# A nanobody against a Flavobacterium RelE/ParE toxin

The surface this nanobody covers is a lysine- and arginine-rich helical face with hydrophobic patches, together with the neighbouring N-terminal strand. It belongs to a Flavobacterium RelE/ParE family toxin from a type II toxin-antitoxin system.

Target: MELKVKWTDFSKNELKNIFEYYKDKASVAIARKLVTGIVNETLRLKLQPTIGQEEELLKNSDKEFRYIVFKNYKIIYFVNSQLNTIEVVDVFDTRQNPIKIKRTK

Starting nanobody: QVQLQESGGGLVQPGGSLRLSCAASGSTSGILVMGWYRQVPGKERELVATISTDGNTYFADSARGRFTISRGNAKNTVYLQMNNLKPEDTAVYYCWSQSGPDDDDFTWGQGTQVTVSS

Predicted starting complex, target first:
């Protein structure tokens, strides 16, 4: 059964923000390298959808949020069995205050 | 628009090798990831290997250790080197590219047949 990756509008905007930040702080090449790595990491979830750890700060949701880590980022997702999708809901910089992860919904 | 042209499929004996090629043309500057899927008749397509534009790769368990994926000098060509081929590797192999983060952002090649004789 092939799961499809879908990003929420919020998570797509976070990916864009990461790109713009590193484009300004470093270079377009570095920003692109980071973004393509993050996107490629989500394809790993098609191979092993439950490889991510449960996100404890989001346990009070009616969704089972999980995360995988790429560099300093948590890629927060859940498996939607009804739609046969892996929904990426946030790309969270772990250098921030951890409570900010509750912006994810 | 991205267009993908596959080549390199064919008939090979068990234990043999094949190298698949995929050349991307058109609006290629936005490509984030490329790679290969395969489809055995009567089954769903399955992911075989991915390669990001920065060179990070992932492999399905069935391919790990036997297949390698690489990019050509032009960045718009991707190769799948398949070694120690087995009859269960018989499938149509599809090149694909991804220009956005969703599966809806996938572009597919037409497929190339790989047949490993028993």
């Amino acid at each position: 059964m092939e799961l499809k990756v879908k990003w929420t509008d919020f998570s797509k905007n976070e990916l864009k923000n990461i790109f713009e930040y590193y484009k300004d702080k470093a270079s377009v090449a570095i920003a692109r390298k980071l973004v393509t790595g993050i996107v490629n990491e989500t394809l790993r979830l098609k191979l092993q959808p439950t490889i991510g750890q449960e996100e404890e700060l989001l346990k009070n949701s009616d969704k089972e949020f999980r995360y995988i880590v790429f560099k300093n980022y948590k890629i927060i997702y859940f498996v939607n069995s009804q739609l046969n999708t892996i929904e990426v809901v946030d790309v969270f910089d772990t250098r921030q205050n951890p409570i900010k992860i509750k912006r994810t919904k | 628009q991205v267009q993908l042209q596959e080549s390199g499929g064919g008939l090979v004996q068990p234990g043999g090798s094949l190298r698949l090629s995929c050349a991307a043309s058109g609006s290629t500057s936005g490509i984030l990831v490329m790679g290969w899927y395969r489809q055995v008749p009567g089954k769903e397509r399955e992911l075989v290997a991915t390669i990001s534009t920065d060179g990070n790769t992932y492999f399905a368990d069935s391919a790990r250790g036997r297949f390698t994926i690489s990019r050509g000098n032009a960045k718009n060509t991707v190769y799948l080197q398949m070694n120690n081929l087995k009859p269960e590797d018989t499938a149509v192999y599809y090149c694909w590219s991804q220009s956005g983060p969703d599966d809806d952002d996938f572009t597919w090649g037409q497929g190339t047949q790989v047949t490993v004789s028993s």

Every structure and effect on binding here comes from computation, not experiment. Numbering runs sequentially along each chain, with no antibody scheme. Each step mutates the parent, the best nanobody so far.

## Across the CDRs

Do Val33Ser, Trp96Ile and Pro101Ser together weaken the predicted interaction? Yes, greatly, and no reliable pose emerges. In the parent, Val33 and Trp96 rest on target Leu43, while Pro101 lies against target Trp7, Lys12 and Leu15. Lost hydrophobic cover is a plausible cause, though no single mutation can be blamed.

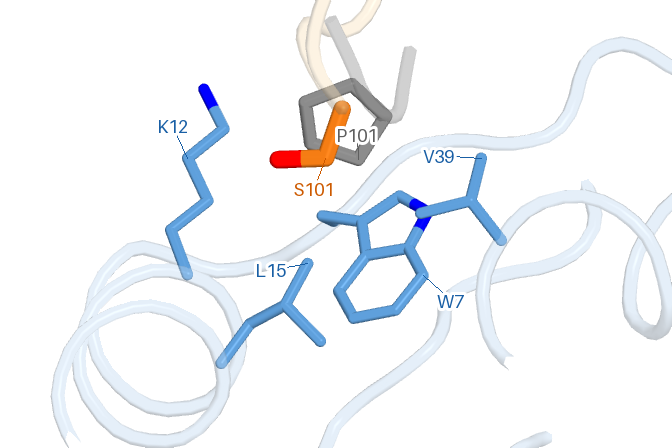
Pro101Ser near target Trp7, Lys12 and Leu15, with the old side chain gray, the new one orange and target residues blue. Each close-up shows one of several predicted models, with close polar atoms joined by dashes; some don't hold up in repeat predictions, and the text doesn't count them.

Is the Asp54Glu variant predicted to bind more strongly than the parent? No, about equally. The longer CDR2 acid still touches target Lys33 and adds a salt bridge to target Lys71, but binder Glu44 loses its hydrogen bond to the backbone of target Glu2. The parent stays.

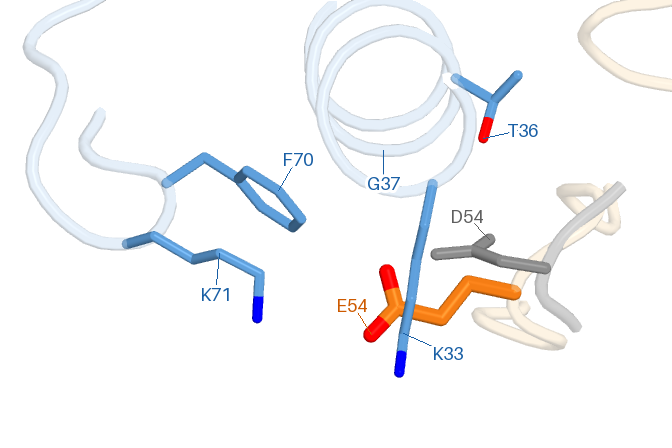
Asp54Glu with target Lys33 and Lys71.

Which is modelled to bind more tightly, the parent or a variant with Ser29Gly, Leu32Pro and Tyr58Gly? The parent, by far; the variant cannot be placed with confidence. Leu32 had covered target Thr36 and Val39, and Tyr58 target Asn40, Glu41 and Arg44. Glycine removes the ring, and proline may distort CDR1.

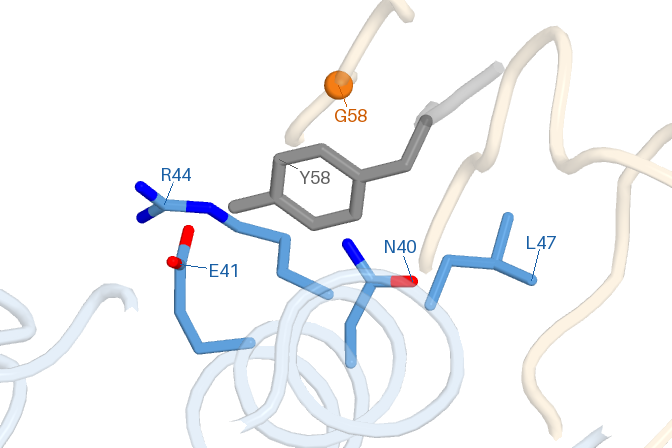
Tyr58Gly with target Asn40, Glu41 and Arg44.

Do Ser52Arg, Tyr58Asp and Asp103Trp loosen the modelled complex? Yes, severely, leaving no trustworthy pose. Ser52 had sat against target Thr36 and Asn40, while Asp103 bonded to the backbone of target Val5 and paired with target Lys46. Crowding, lost charge or the missing Tyr58 ring could each contribute.

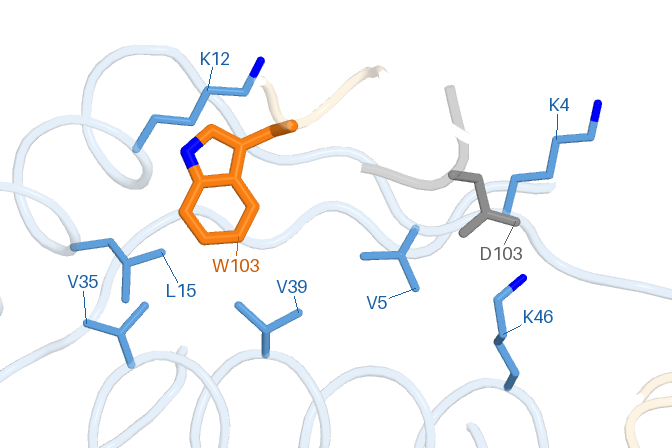
Asp103Trp laid onto the parent's pose, near target Lys4, Val5 and Lys46.

## Around target Leu43

Is Trp96Phe a stronger binder in the prediction? Yes, and it becomes the parent. The smaller CDR3 ring keeps its contact with target Leu43, and binder Gln98 and Phe106 now join it there. Trimming the bulk seems to let the neighbours close around the leucine.

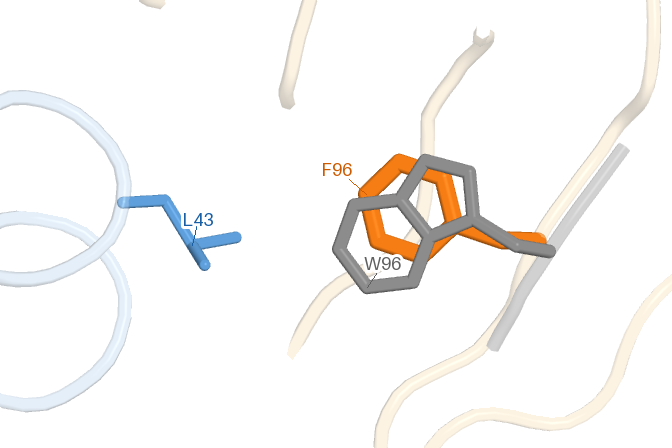
Trp96Phe with target Leu43.

## CDR1 and CDR2 on the helical face

Set Ser29Ile beside the parent: which has the tighter predicted binding? Neither, so serine stays. Both residues hydrogen-bond to target Arg32 through their backbone, which probably makes the side chain unimportant.

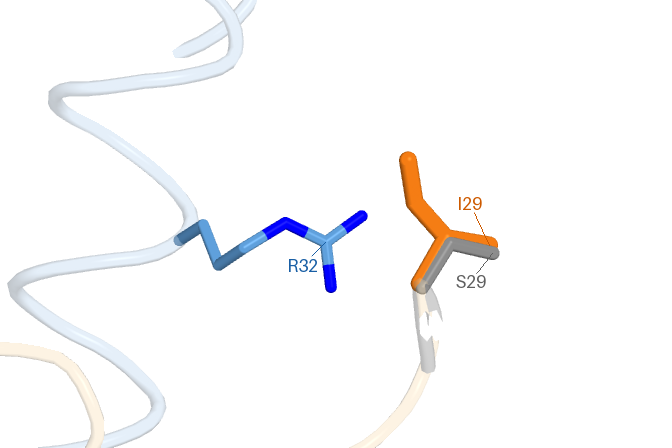
Ser29Ile with target Arg32.

Does Tyr58Phe weaken the computed interaction? No, it is essentially unaffected, and the parent stands. The ring still lies on target Asn40, Glu41 and Arg44, while the hydrogen bond to Glu41 goes. The hydroxyl appears dispensable.

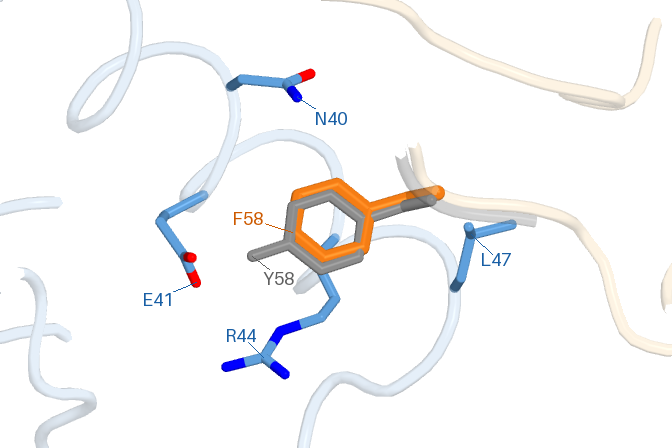
Tyr58Phe with target Asn40, Glu41 and Arg44.

Is Asp54Glu expected to bind more strongly now that Phe96 is in place? No, it is again equivalent and is set aside. Either acid leans on target Lys33, and this time no bridge to target Lys71 forms.

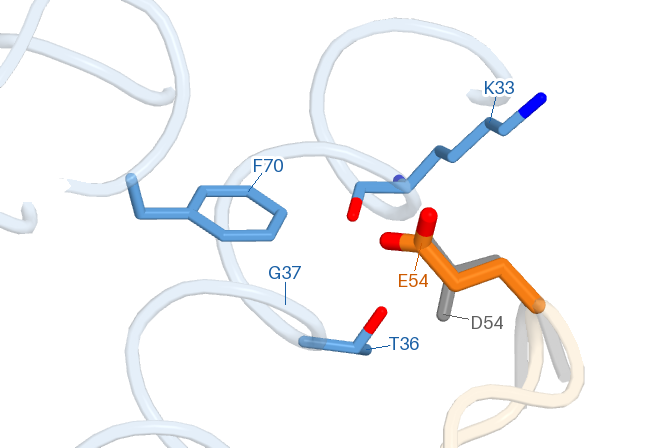
Asp54Glu with target Lys33, Thr36 and Phe70.

## CDR3 and its neighbours

Between the parent and a variant carrying Gly30Tyr, Leu32Glu and Asp102Tyr, which is predicted to hold tighter? The parent. Tyr30 finds no lasting partner, and Glu32 trades hydrophobic packing for bonds to target Arg32 and Thr36. Tyr102 rests on target Lys12 and Leu15, giving up the salt bridge to Lys12 and the hydrogen bond to the backbone of target Trp7. The new contacts apparently do not repay the old.

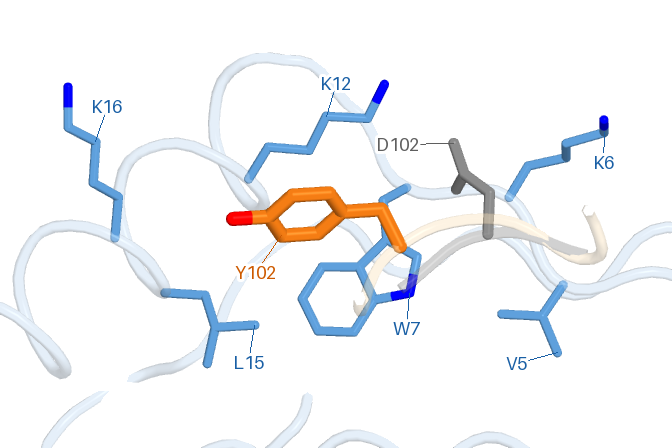
Asp102Tyr with target Trp7, Lys12 and Leu15.

Do Phe59Pro, Gly100Ala and Phe106Val weaken predicted binding? Yes, so they are dropped. Positions 59 and 100 only graze the target before and after. Val106 no longer reaches target Leu43, and binder Phe96 and Gln98 leave it too, although Asp103 moves in. Disruption of this cluster is a likely, but not isolated, cause.

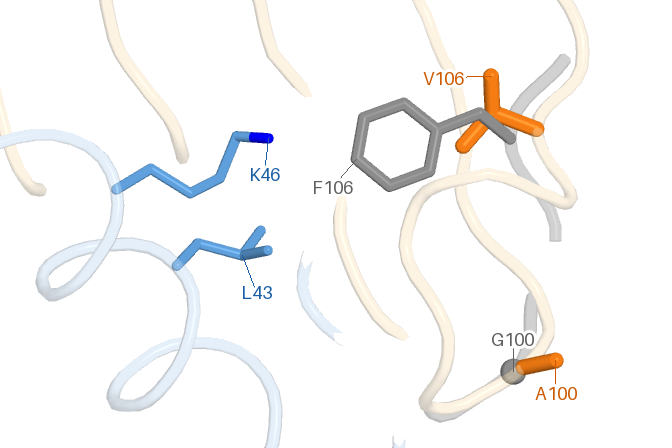
Phe106Val and Gly100Ala with target Leu43 and Lys46.

## CDR2 and CDR1 around target Arg32 and Lys33

Is a variant combining Asp54Glu, Asn56Asp and Tyr58Phe predicted to be stronger? Yes, and all three pass into the new parent. Glu54 now forms a salt bridge with target Arg32, which binder Thr53 also hydrogen-bonds. Asp56 keeps its backbone bond to target Asn40, adds a bridge to target Lys33 and touches target Phe70. Phe58 shifts to lie on target Arg44 and Leu47.

Acids suit this basic patch. Asp54Glu and Tyr58Phe were each neutral alone, which points to Asp56 or to cooperation, but Asn56Asp is never tested by itself.

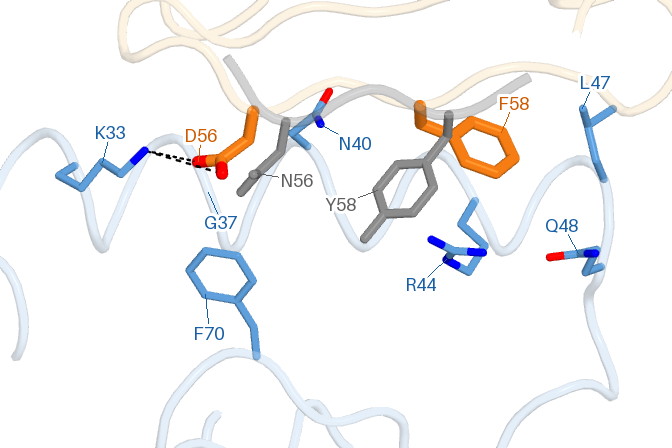
Tyr58Phe and Asn56Asp with target Lys33, Asn40, Arg44, Leu47 and Phe70.

Compare the parent with a variant bearing Ile31Val, Val33Gly and Phe106Leu: which binds more tightly in the model? The parent, by a wide margin. Position 31 loses its backbone bond to target Arg32, position 33 leaves target Asn40, and Leu106 slips off target Leu43. Shrinking all three probably leaves the helix poorly covered.

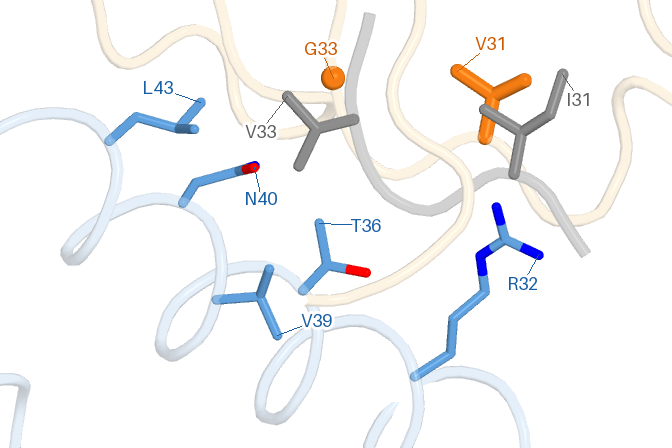
Val33Gly and Ile31Val with target Arg32, Asn40 and Leu43.

## CDR3 along the target's first strand

Does Asp102Leu weaken the predicted interaction? Yes, sharply, and the aspartate stays. It bridges target Lys6 and Lys12 and hydrogen-bonds to the backbone of target Trp7, whereas leucine merely brushes Lys12. The distant bridge from binder Glu54 to target Arg32 also disappears. This lone mutation suggests that the site between the lysines needs a negative charge.

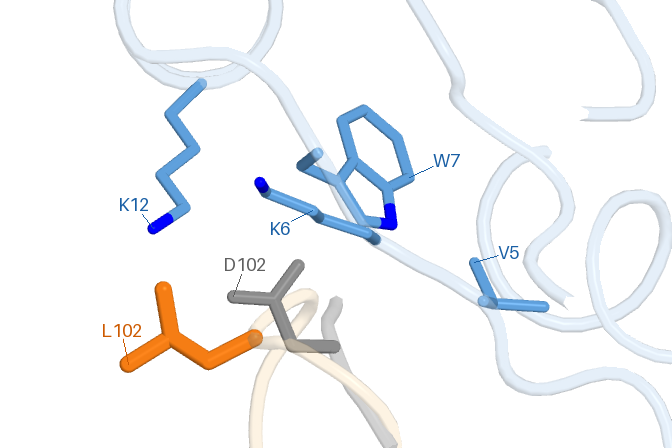
Asp102Leu with target Lys6, Trp7 and Lys12.

Do Leu32Gly, Glu54Asn and Asp103Glu make a stronger predicted binder? No, a much weaker one. Gly32 abandons most of the packing on target Thr36 and Val39, and Asn54 cannot form the salt bridge to target Arg32. Glu103 still pairs with target Lys46 but loses the backbone-to-backbone bond with target Val5. The damage cannot be apportioned among them.

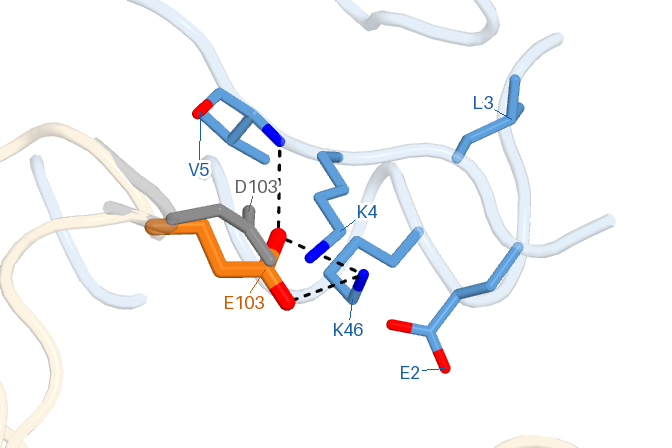
Asp103Glu with target Lys4, Val5 and Lys46.

## Back on the helical face

Which should bind more tightly according to the model, Glu54Tyr or the parent? The parent. Tyrosine spreads over target Arg32, Lys33 and Thr36, but the bridge to Arg32 vanishes, as does that from binder Asp56 to Lys33. Charge pairing seems worth more here than added surface.

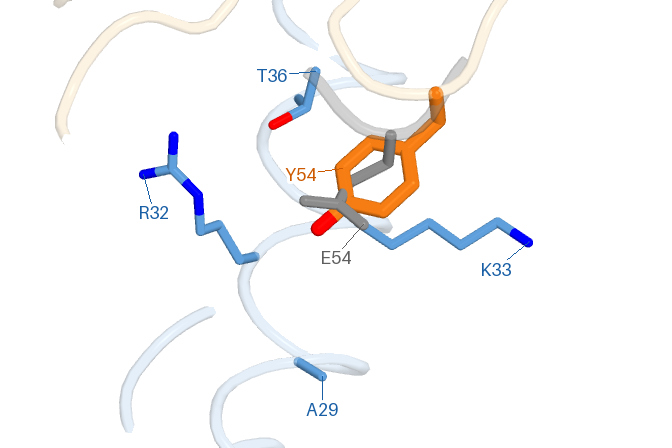
Glu54Tyr with target Arg32, Lys33 and Thr36.

Do Ser52Leu, Thr53Gln and Asp56Tyr weaken the modelled interaction? Yes, drastically. Leu52 keeps serine's partners, but Gln53 loses the hydrogen bond to target Arg32, and Tyr56 gives up target Lys33 and Phe70. Binder Glu54 also lets go of Arg32, so the larger side chains may be unseating CDR2.

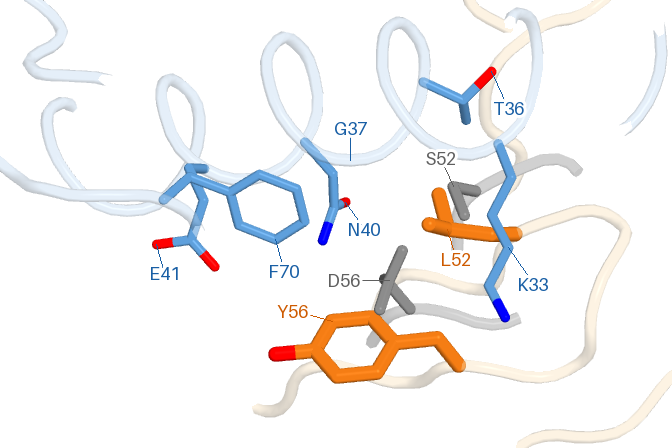
Ser52Leu and Asp56Tyr with target Lys33, Thr36, Asn40 and Phe70.

Is Ser29Gly stronger in the prediction? No, equivalent, and serine remains. In this parent, position 29 only skims target Arg32 with either residue, which fits the earlier indifference to isoleucine.

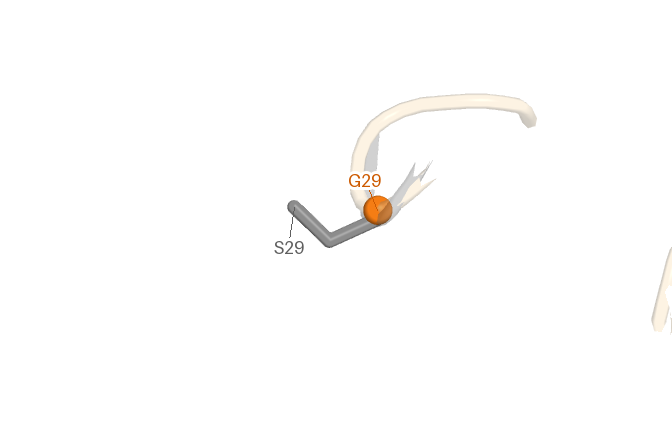
Ser29Gly, with no target residue near enough to be drawn.

Weigh a variant with Ile31Val, Leu32Phe and Ser52Arg against the parent: which is predicted to bind more tightly? The parent, by a long way, and the variant has no dependable pose. Leu32 and Ser52 both sit against target Thr36, where larger side chains may not fit, though Ile31Val could also contribute.

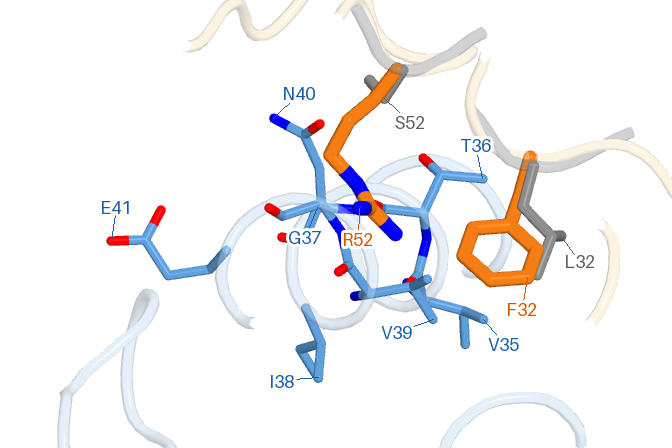
Ser52Arg and Leu32Phe laid onto the parent's pose, near target Thr36, Val39 and Asn40.

## What the target asks of a binder

The best design carries Asp54Glu, Asn56Asp, Tyr58Phe and Trp96Phe. Its interface is modelled with confidence, and its predicted binding is far better than at the start.

Final nanobody: QVQLQESGGGLVQPGGSLRLSCAASGSTSGILVMGWYRQVPGKERELVATISTEGDTFFADSARGRFTISRGNAKNTVYLQMNNLKPEDTAVYYCFSQSGPDDDDFTWGQGTQVTVSS

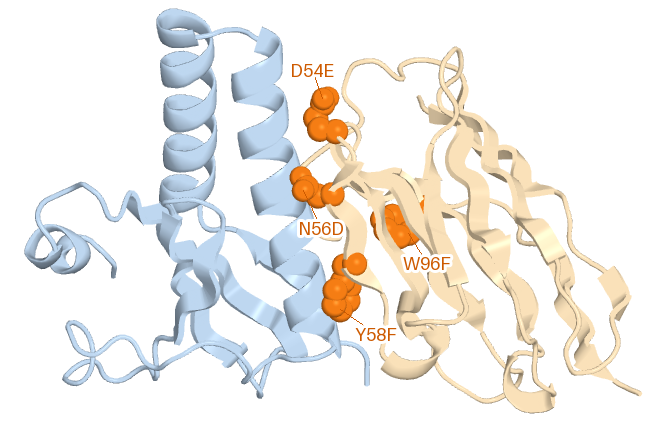
The final complex, with the target pale blue, the binder pale orange and side chains that differ from the start as orange spheres.

The predictions favor acids facing the target's basic residues. The clearest cases are binder Asp102, between target Lys6 and Lys12, and Glu54, at target Arg32. Asp56 at target Lys33 and Asp103 at target Lys46 fit the same pattern, though neither is tested alone.

They also favor well-fitted hydrophobic cover, with phenylalanine over tryptophan at binder position 96, beside target Leu43. Grouped mutations give softer support for keeping Phe106, Leu32, Val33, Pro101, a ring at 58 and a small residue at 52. Position 29 appears tolerant.

What the predictions suggest avoiding is trading the acids for hydrophobic or aromatic residues, stripping side chains from the helical face, and forcing bulk against target Thr36 and Asn40.